# Supplementary Note: Sequential Mutations in a Nanobody Against a Bacillota Cytoplasmic Protein

The target is a cytoplasmic protein from Bacillota, shown here as what may be a single domain; the binder is a nanobody.

Target sequence: MKIRDLLPIGSIVRLKDGEKRLMINGIMQSDASGDGKEYNYLGILYPEGHIGDQFQYLFNHEDIKEIVFRGYEDIERTEFLDKLTKLYEQ

Starting nanobody sequence: QVQLVESGGGLVQAGGSLRLSCAASGSISSIYKMGWYRQAPGKQRDFLAVIYIDGSTNYADSVKGRFTISRDNAKNTAYLQMNSLKVEDTAVYYCAAILEKYRLSRYWGQGTQVTVSS

Structure prediction before any mutation:
Amino acid sequence: MKIRDLLPIGSIVRLKDGEKRLMINGIMQSDASGDGKEYNYLGILYPEGHIGDQFQYLFNHEDIKEIVFRGYEDIERTEFLDKLTKLYEQ
Amino acid sequence: QVQLVESGGGLVQAGGSLRLSCAASGSISSIYKMGWYRQAPGKQRDFLAVIYIDGSTNYADSVKGRFTISRDNAKNTAYLQMNSLKVEDTAVYYCAAILEKYRLSRYWGQGTQVTVSS
């Protein structure tokens, strides 16, 4: 999965193992206190939002079964993704 | 909610073995994965081993070949068999559990002390 192809934050998705909607709140996040793996997305519950650290979810693009809403995109986001891509290529 | 209780810690001579247990209790339908961590004084908590509900496992390089994680899903219990113990294995050992796939947060036990003497 190329970084430039990731869903924007604010996107609302459903995962293959459930019907609860999640809103993407972060990208390229690691489980530092667990297995150390890096994931494409950090999500929170929709519509509840951030209601506690125990309601945060890590997943990859291939875990998504439905994109309910694609979040906001602009040039500032594009520039950020370009910077992030260069960091991962180093 | 869910409580994790570790047991099996204690004092052991270098080269010896210990088996740790982690029993989960409370409102549990299933546990997606269980893991073992340790923290020595003045150091950060280190990952050791994880076992998933399907039985697959992963180990930190520092313990591969010496430690074995297992679980009994009917008892909601994970085990850590520790062989060929070294003084540097001295730490508080913590169990953790994630109940649902994808969930970031863990339930943690209170820890059990393992002390390896030379």

Residues are numbered sequentially along each chain, not by an antibody scheme. All structures and binding outcomes below are computed from modelled complexes; none is measured.

## 1. E100W/L104I

The first mutant changes two CDR3 residues of the starting nanobody, Glu100 to Trp and Leu104 to Ile. It is predicted to bind worse than the parent, which is retained. Neither the parent nor the mutant has a confidently modelled interface, so no contact can be assigned to either residue before or after the change. The contacts therefore do not explain the result, and the two mutations cannot be separated.

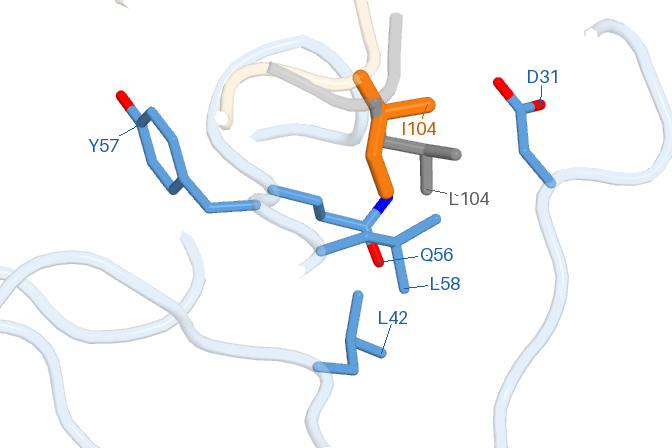
Close-up of L104I, with the old side chain in gray, the new one in orange and target residues Asp31, Leu42, Gln56, Tyr57 and Leu58 in blue. Throughout, dashed lines are the polar contacts of just the one model drawn; the text counts only contacts that most of the models share.

## 2. K101G

This mutant replaces Lys101, in CDR3 of the starting nanobody, with Gly. The mutation is predicted to impair binding, and the parent stays unchanged. Gly removes both the positive charge and the whole side chain, but the placement of this loop is uncertain in both models. What Lys101 does for the parent cannot be read from contacts here.

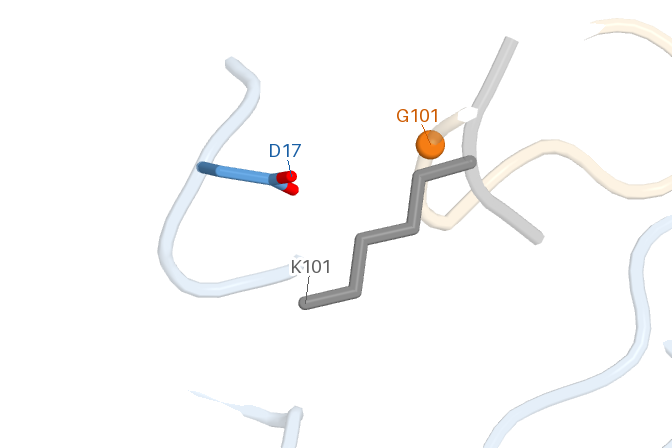
Close-up of K101G, with target residue Asp17.

## 3. Y32F/L104R

Here Tyr32 in CDR1 becomes Phe and Leu104 in CDR3 becomes Arg, again on the starting nanobody. The mutant is predicted to improve binding and becomes the new parent. Arg104 now lies against the target's Leu42, Gln56 and Leu58. Its side chain hydrogen-bonds to Gln56, and its backbone pairs with the backbone of the same residue. Phe32 makes no steady contact with the target. A long, polar Arg probably suits this mixed surface better than Leu, though the pair was tested together and the share of Y32F is unknown.

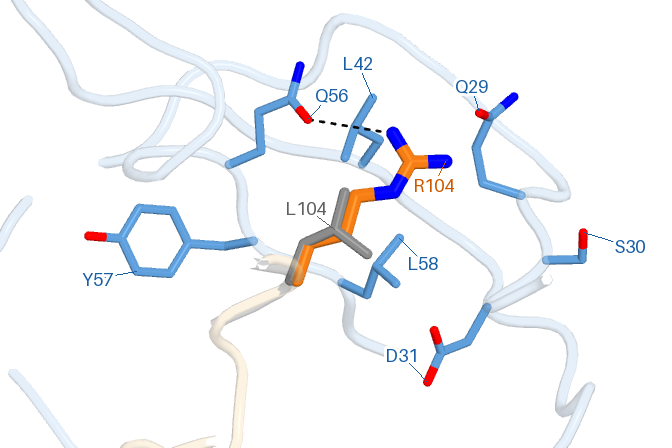
Close-up of L104R, with target residues Gln29, Ser30, Asp31, Leu42, Gln56, Tyr57 and Leu58.

## 4. Y102N

The next mutant exchanges Tyr102, in CDR3, for Asn. Predicted affinity falls, and the parent is kept. In the parent, Tyr102 packs against the target's Leu15, Asp17, Tyr57, Phe59 and Asp63, hydrogen-bonds to Asp17, and forms a backbone-to-backbone hydrogen bond with Leu58. The mutant's interface is not modelled with confidence, so its replacement contacts are unknown. Asn is smaller and has no aromatic ring, so it likely covers less of this patch.

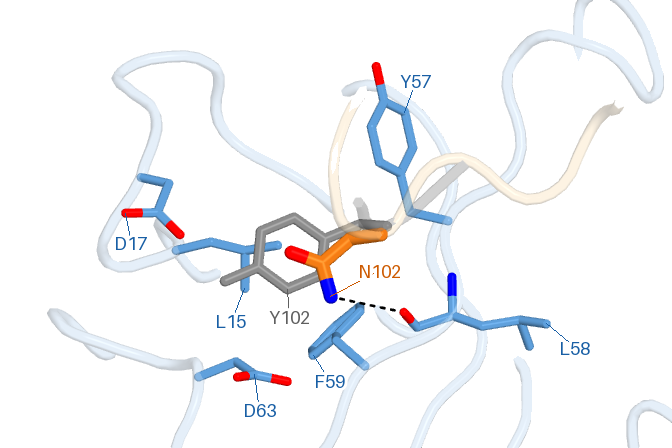
Close-up of Y102N, with target residues Leu15, Asp17, Tyr57, Leu58, Phe59 and Asp63.

## 5. R103K/R104Q

Two neighbouring CDR3 arginines change together, Arg103 to Lys and Arg104 to Gln. The mutant is predicted to bind far worse, and the parent remains in place. Arg103 had hydrogen-bonded to the backbone of the target's Gln54 and packed on Tyr57, while Arg104 had held Leu42, Gln56 and Leu58. None of these contacts can be placed confidently in the mutant. Gln is shorter than Arg and uncharged, which may loosen the hold at position 104, but the pair does not show which mutation costs more.

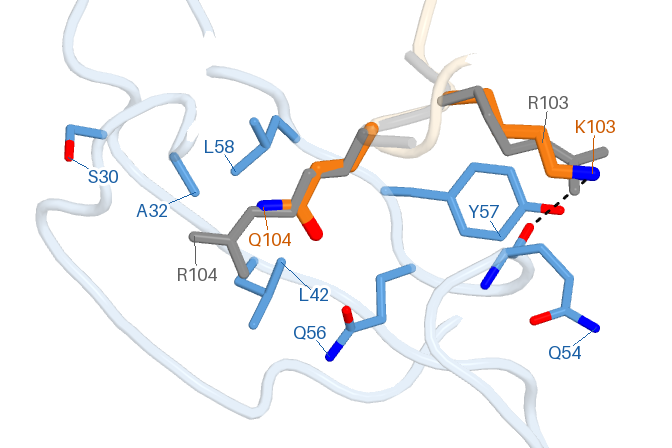
Close-up of R104Q and R103K, with target residues Ser30, Ala32, Leu42, Gln54, Gln56, Tyr57 and Leu58.

## 6. K101M

Lys101 in CDR3 is replaced by Met. This mutation is predicted to weaken binding sharply, so the parent is unchanged. The parent's Lys101 forms a salt bridge with the target's Asp17. Met is similar in length but carries no charge, so it cannot replace that salt bridge, a likely reason for the loss. No reliable contacts are modelled for Met101.

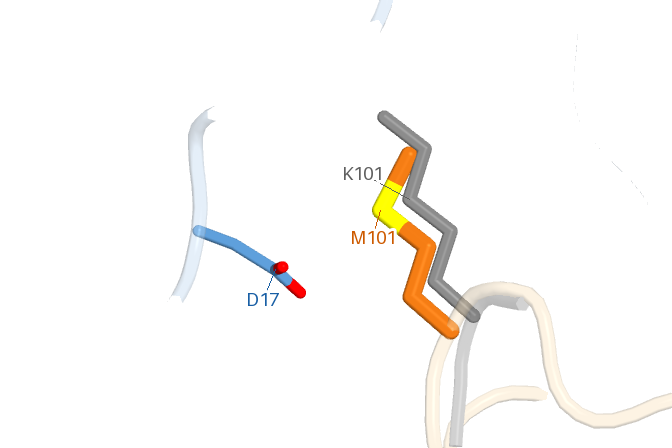
Close-up of K101M, with target residue Asp17.

## 7. Y102E/S105Y

This mutant places Glu at position 102 and Tyr at position 105, both in CDR3. Predicted affinity falls steeply, and the parent is retained. Tyr102 had packed around Leu15, Tyr57 and Phe59 while hydrogen-bonding to Asp17; Ser105 had packed on Gln54. The mutant offers no confident contacts at either site. Glu brings a negative charge close to the target's Asp17 and Asp63, so repulsion is a plausible cause, although the effect of S105Y is not isolated.

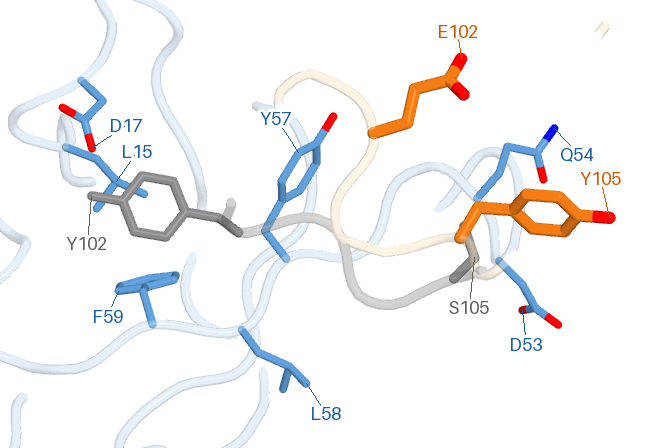
Close-up of Y102E and S105Y laid onto the parent's pose, with target residues Leu15, Asp17, Asp53, Gln54, Tyr57, Leu58 and Phe59.

## 8. Y102H

Tyr102 is exchanged for His as a single mutation. The mutant is predicted to bind far worse than the parent, which carries on. The contacts at stake are again the packing on Leu15, Asp17, Tyr57, Phe59 and Asp63 and the hydrogen bonds to Asp17 and Leu58. His is aromatic and polar, but smaller than Tyr. With no confident interface for the mutant, the contacts do not explain why the loss is so large.

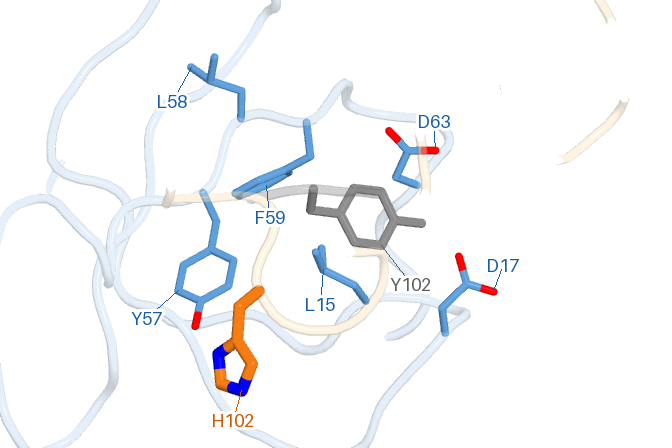
Close-up of Y102H laid onto the parent's pose, with target residues Leu15, Asp17, Tyr57, Leu58, Phe59 and Asp63.

## 9. Y102F/R104N

In this CDR3 double mutant, Tyr102 becomes Phe and Arg104 becomes Asn. It is predicted to diminish binding strongly, leaving the parent as it was. Phe keeps an aromatic ring but lacks the hydroxyl group, so its side chain cannot hydrogen-bond to the target's Asp17. Asn is much shorter than Arg and probably reaches less of Leu42, Gln56 and Leu58. Neither new residue has confidently modelled contacts, and the two effects remain entangled.

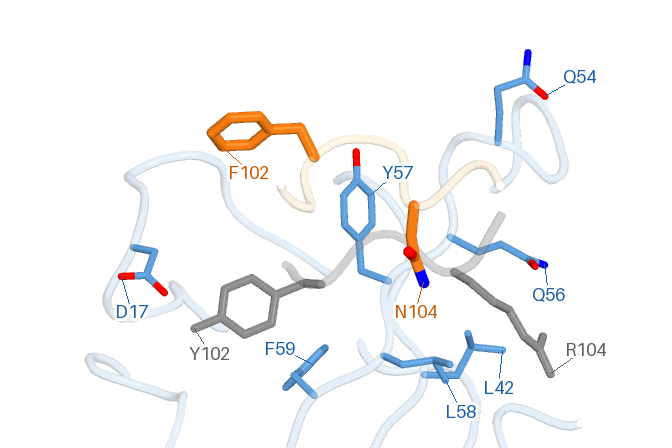
Close-up of Y102F and R104N laid onto the parent's pose, with target residues Asp17, Leu42, Gln54, Gln56, Tyr57, Leu58 and Phe59.

## 10. R103H/S105G

Arg103 changes to His and Ser105 to Gly, both in CDR3. The pair is predicted to impair binding, and the parent is kept. Before the change, Arg103 hydrogen-bonds to the backbone of the target's Gln54 and packs on Tyr57, while Ser105 packs on Gln54. No dependable contacts are modelled afterwards. His is shorter than Arg and Gly has no side chain, so less contact with this stretch is likely, with no way to divide the loss.

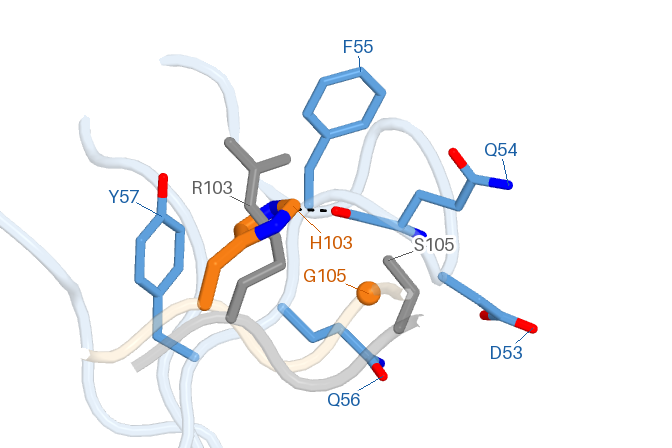
Close-up of R103H and S105G, with target residues Asp53, Gln54, Phe55, Gln56 and Tyr57.

## 11. S56D/S105R

This mutant joins a CDR2 mutation, Ser56 to Asp, with a CDR3 mutation, Ser105 to Arg. Predicted affinity is about the same, and the parent is not replaced. Position 56 makes no steady target contact with either residue. At position 105, Arg packs on the target's Gln54 just as Ser did. The unchanged contacts fit the unchanged outcome: the larger, charged side chain appears to add nothing decisive here.

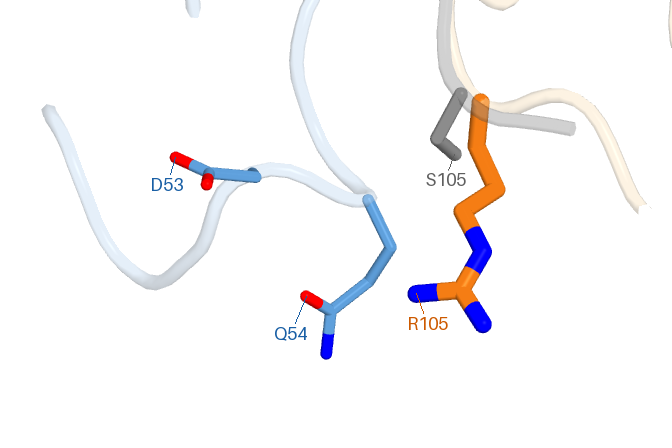
Close-up of S105R, with target residues Asp53 and Gln54.

## 12. R104F

Arg104 alone is replaced by Phe. The mutation is predicted to weaken binding greatly, and the parent stands. Arg104 packs on the target's Leu42, Gln56 and Leu58 and also hydrogen-bonds to Gln56. Phe could offer hydrophobic surface, but its side chain cannot form hydrogen bonds, which probably matters beside Gln56. The mutant's own contacts are not confidently modelled.

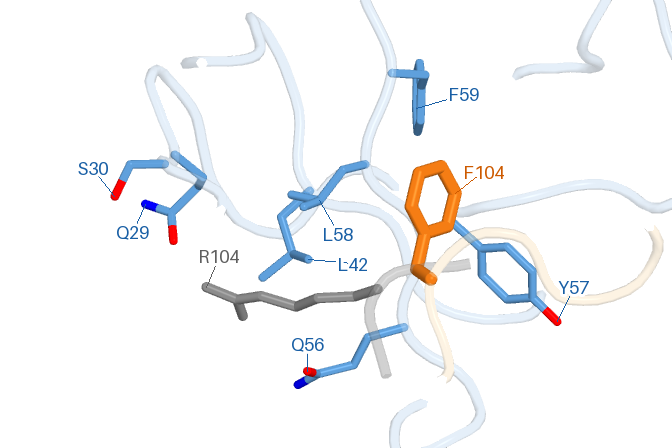
Close-up of R104F laid onto the parent's pose, with target residues Gln29, Ser30, Leu42, Gln56, Tyr57, Leu58 and Phe59.

## 13. K101Y

Here Lys101 in CDR3 becomes Tyr. The mutant is predicted to bind much worse, and the parent is unchanged. As with Met at this position, the salt bridge to the target's Asp17 has no replacement. Tyr is polar and aromatic but not positively charged, so the lost charge is again a likely contributor. Where Tyr101 settles is uncertain.

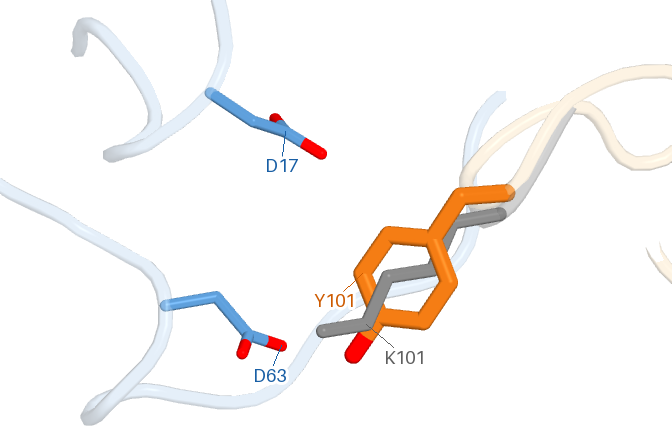
Close-up of K101Y, with target residues Asp17 and Asp63.

## 14. Y52L/R106P

Tyr52 in CDR2 becomes Leu, and Arg106 in CDR3 becomes Pro. Predicted affinity shows no real change, so the parent is retained. Tyr52 loses its hydrogen bond to the target's Asp35. Arg106 gives up a salt bridge with Asp31 and a hydrogen bond to Ser33, and Pro106 makes only slight contact with Ala32. Nearby, Arg104 loses its hydrogen bond to Gln56, while Ser105 trades packing on Gln54 for a hydrogen bond to the backbone of Asp53. These losses look costly, and the contacts do not explain why the outcome holds steady.

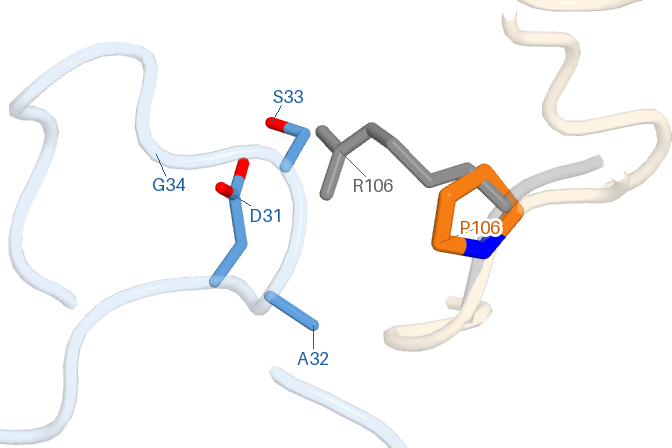
Close-up of R106P, with target residues Asp31, Ala32, Ser33 and Gly34.

## 15. R106A

Arg106 is replaced by Ala on its own. The mutation is predicted to strengthen binding, and the mutant becomes the parent. The salt bridge with the target's Asp31 and the hydrogen bond to Ser33 disappear, but Ala106 packs on Ala32 and Ser33. Elsewhere, Ile98 now packs on Asp31, Tyr37 exchanges packing on Gly34 for a hydrogen bond to Ser33, and Arg104 hydrogen-bonds to Gln29 instead of Gln56. A small side chain may simply fit this spot more closely than a long Arg.

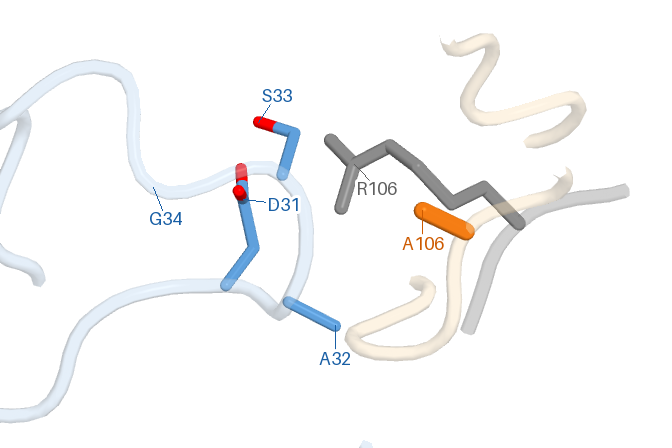
Close-up of R106A, with target residues Asp31, Ala32, Ser33 and Gly34.

## 16. K101G/Y102N

Two adjacent CDR3 residues change, Lys101 to Gly and Tyr102 to Asn. Together they are predicted to improve binding, and this mutant is the next parent. The salt bridge to the target's Asp17 is gone, and Gly101 only grazes Tyr57 and Leu58. Asn102 packs on Tyr39, keeps the backbone pairing with Leu58 and adds a side-chain hydrogen bond to that residue's backbone. Ser105 gains a hydrogen bond to the backbone of Asp53, while Arg104 loses contacts with Ser30 and Asp31. Asn's polar side chain suits its new bond, but each mutation was unfavourable alone in an earlier parent, so the gain belongs to the pair in this context.

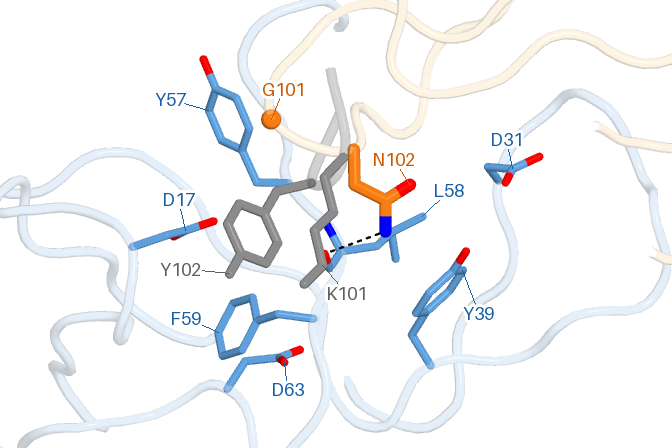
Close-up of Y102N and K101G, with target residues Asp17, Asp31, Tyr39, Tyr57, Leu58, Phe59 and Asp63.

## 17. Y52I/N102H

This mutant changes Tyr52 in CDR2 to Ile and Asn102 in CDR3 to His. It is predicted to bind better than its parent and replaces it. Tyr52 had only marginal contact with the target's Asp35, Lys37 and Tyr39; Ile52 has no steady contact. His102 leaves Tyr39, packs on Leu15 and Tyr57, and hydrogen-bonds to Asp17, while keeping both hydrogen bonds to Leu58. Phe47, Val50 and Asn58 gain contacts around Gly34 and Asp35, whereas Tyr37, Ser105 and Ala106 each lose one. His is both aromatic and polar, which probably suits this mixed patch, though Y52I may also contribute.

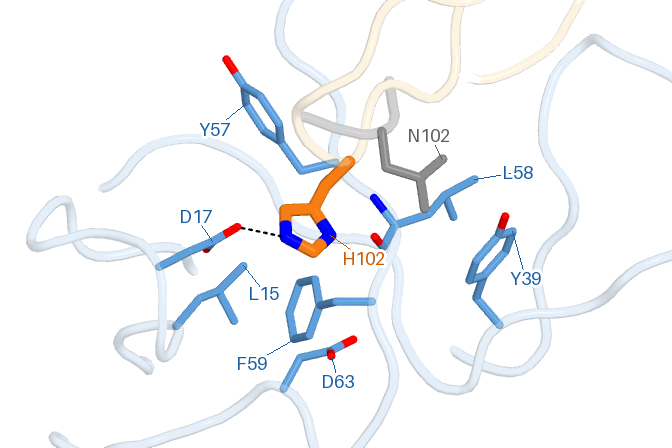
Close-up of N102H, with target residues Leu15, Asp17, Tyr39, Tyr57, Leu58, Phe59 and Asp63.

## Final nanobody

The Y52I/N102H mutant is the overall best, with predicted binding far better than that of the starting nanobody and a confidently modelled interface. Relative to the start it carries Y32F, Y52I, K101G, Y102H, L104R and R106A.

Final nanobody sequence: QVQLVESGGGLVQAGGSLRLSCAASGSISSIFKMGWYRQAPGKQRDFLAVIIIDGSTNYADSVKGRFTISRDNAKNTAYLQMNSLKVEDTAVYYCAAILEGHRRSAYWGQGTQVTVSS

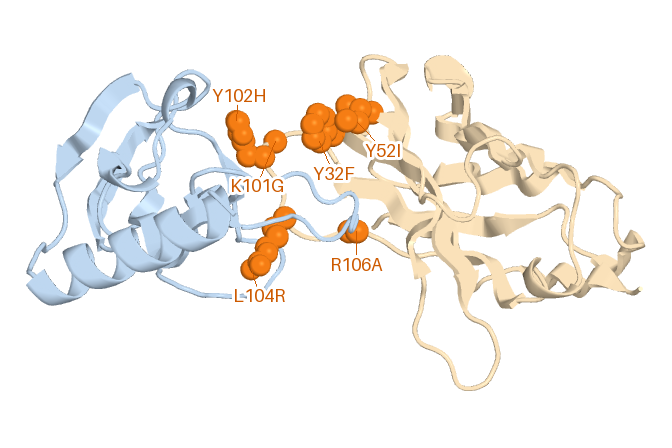
The whole final complex, with the target in pale blue, the nanobody in pale orange and the side chains that differ from the start as orange spheres.

## What this target favours in a binder

The predictions favour a CDR3 that runs along the target's Gln54–Leu58 stretch. Position 104 gives the clearest lesson: a long, polar, hydrogen-bonding Arg is favoured, and Phe alone is strongly disfavoured. Gln and Asn also fare badly, though only alongside other mutations. Arg is best kept at 103, where it reaches Gln54 and Tyr57; Lys and His were likewise tried only in pairs.

Position 102 needs a side chain that can both pack near Leu15 and Tyr57 and hydrogen-bond, but its preference depends on context. His is poor beside Lys101 in an earlier parent, yet part of the best mutant beside Gly101. An acidic residue here, near Asp17, is best avoided. Lys101 is favoured over Met or Tyr while Tyr102 is present, but Gly is accepted once 102 changes too.

At 106, small Ala is favoured over Arg, despite the lost salt bridge. Around the target's acidic loop, the final model relies on Lys33, which forms salt bridges with Asp31 and Asp35, supported by Tyr37, Phe47, Val50, Asn58 and Ile98; none of these was varied. Positions 52, 56 and 105 seem more tolerant, though their mutations always came with others. The broader advice is to judge a contact by the whole interface, and to retest neighbouring positions together once the parent changes.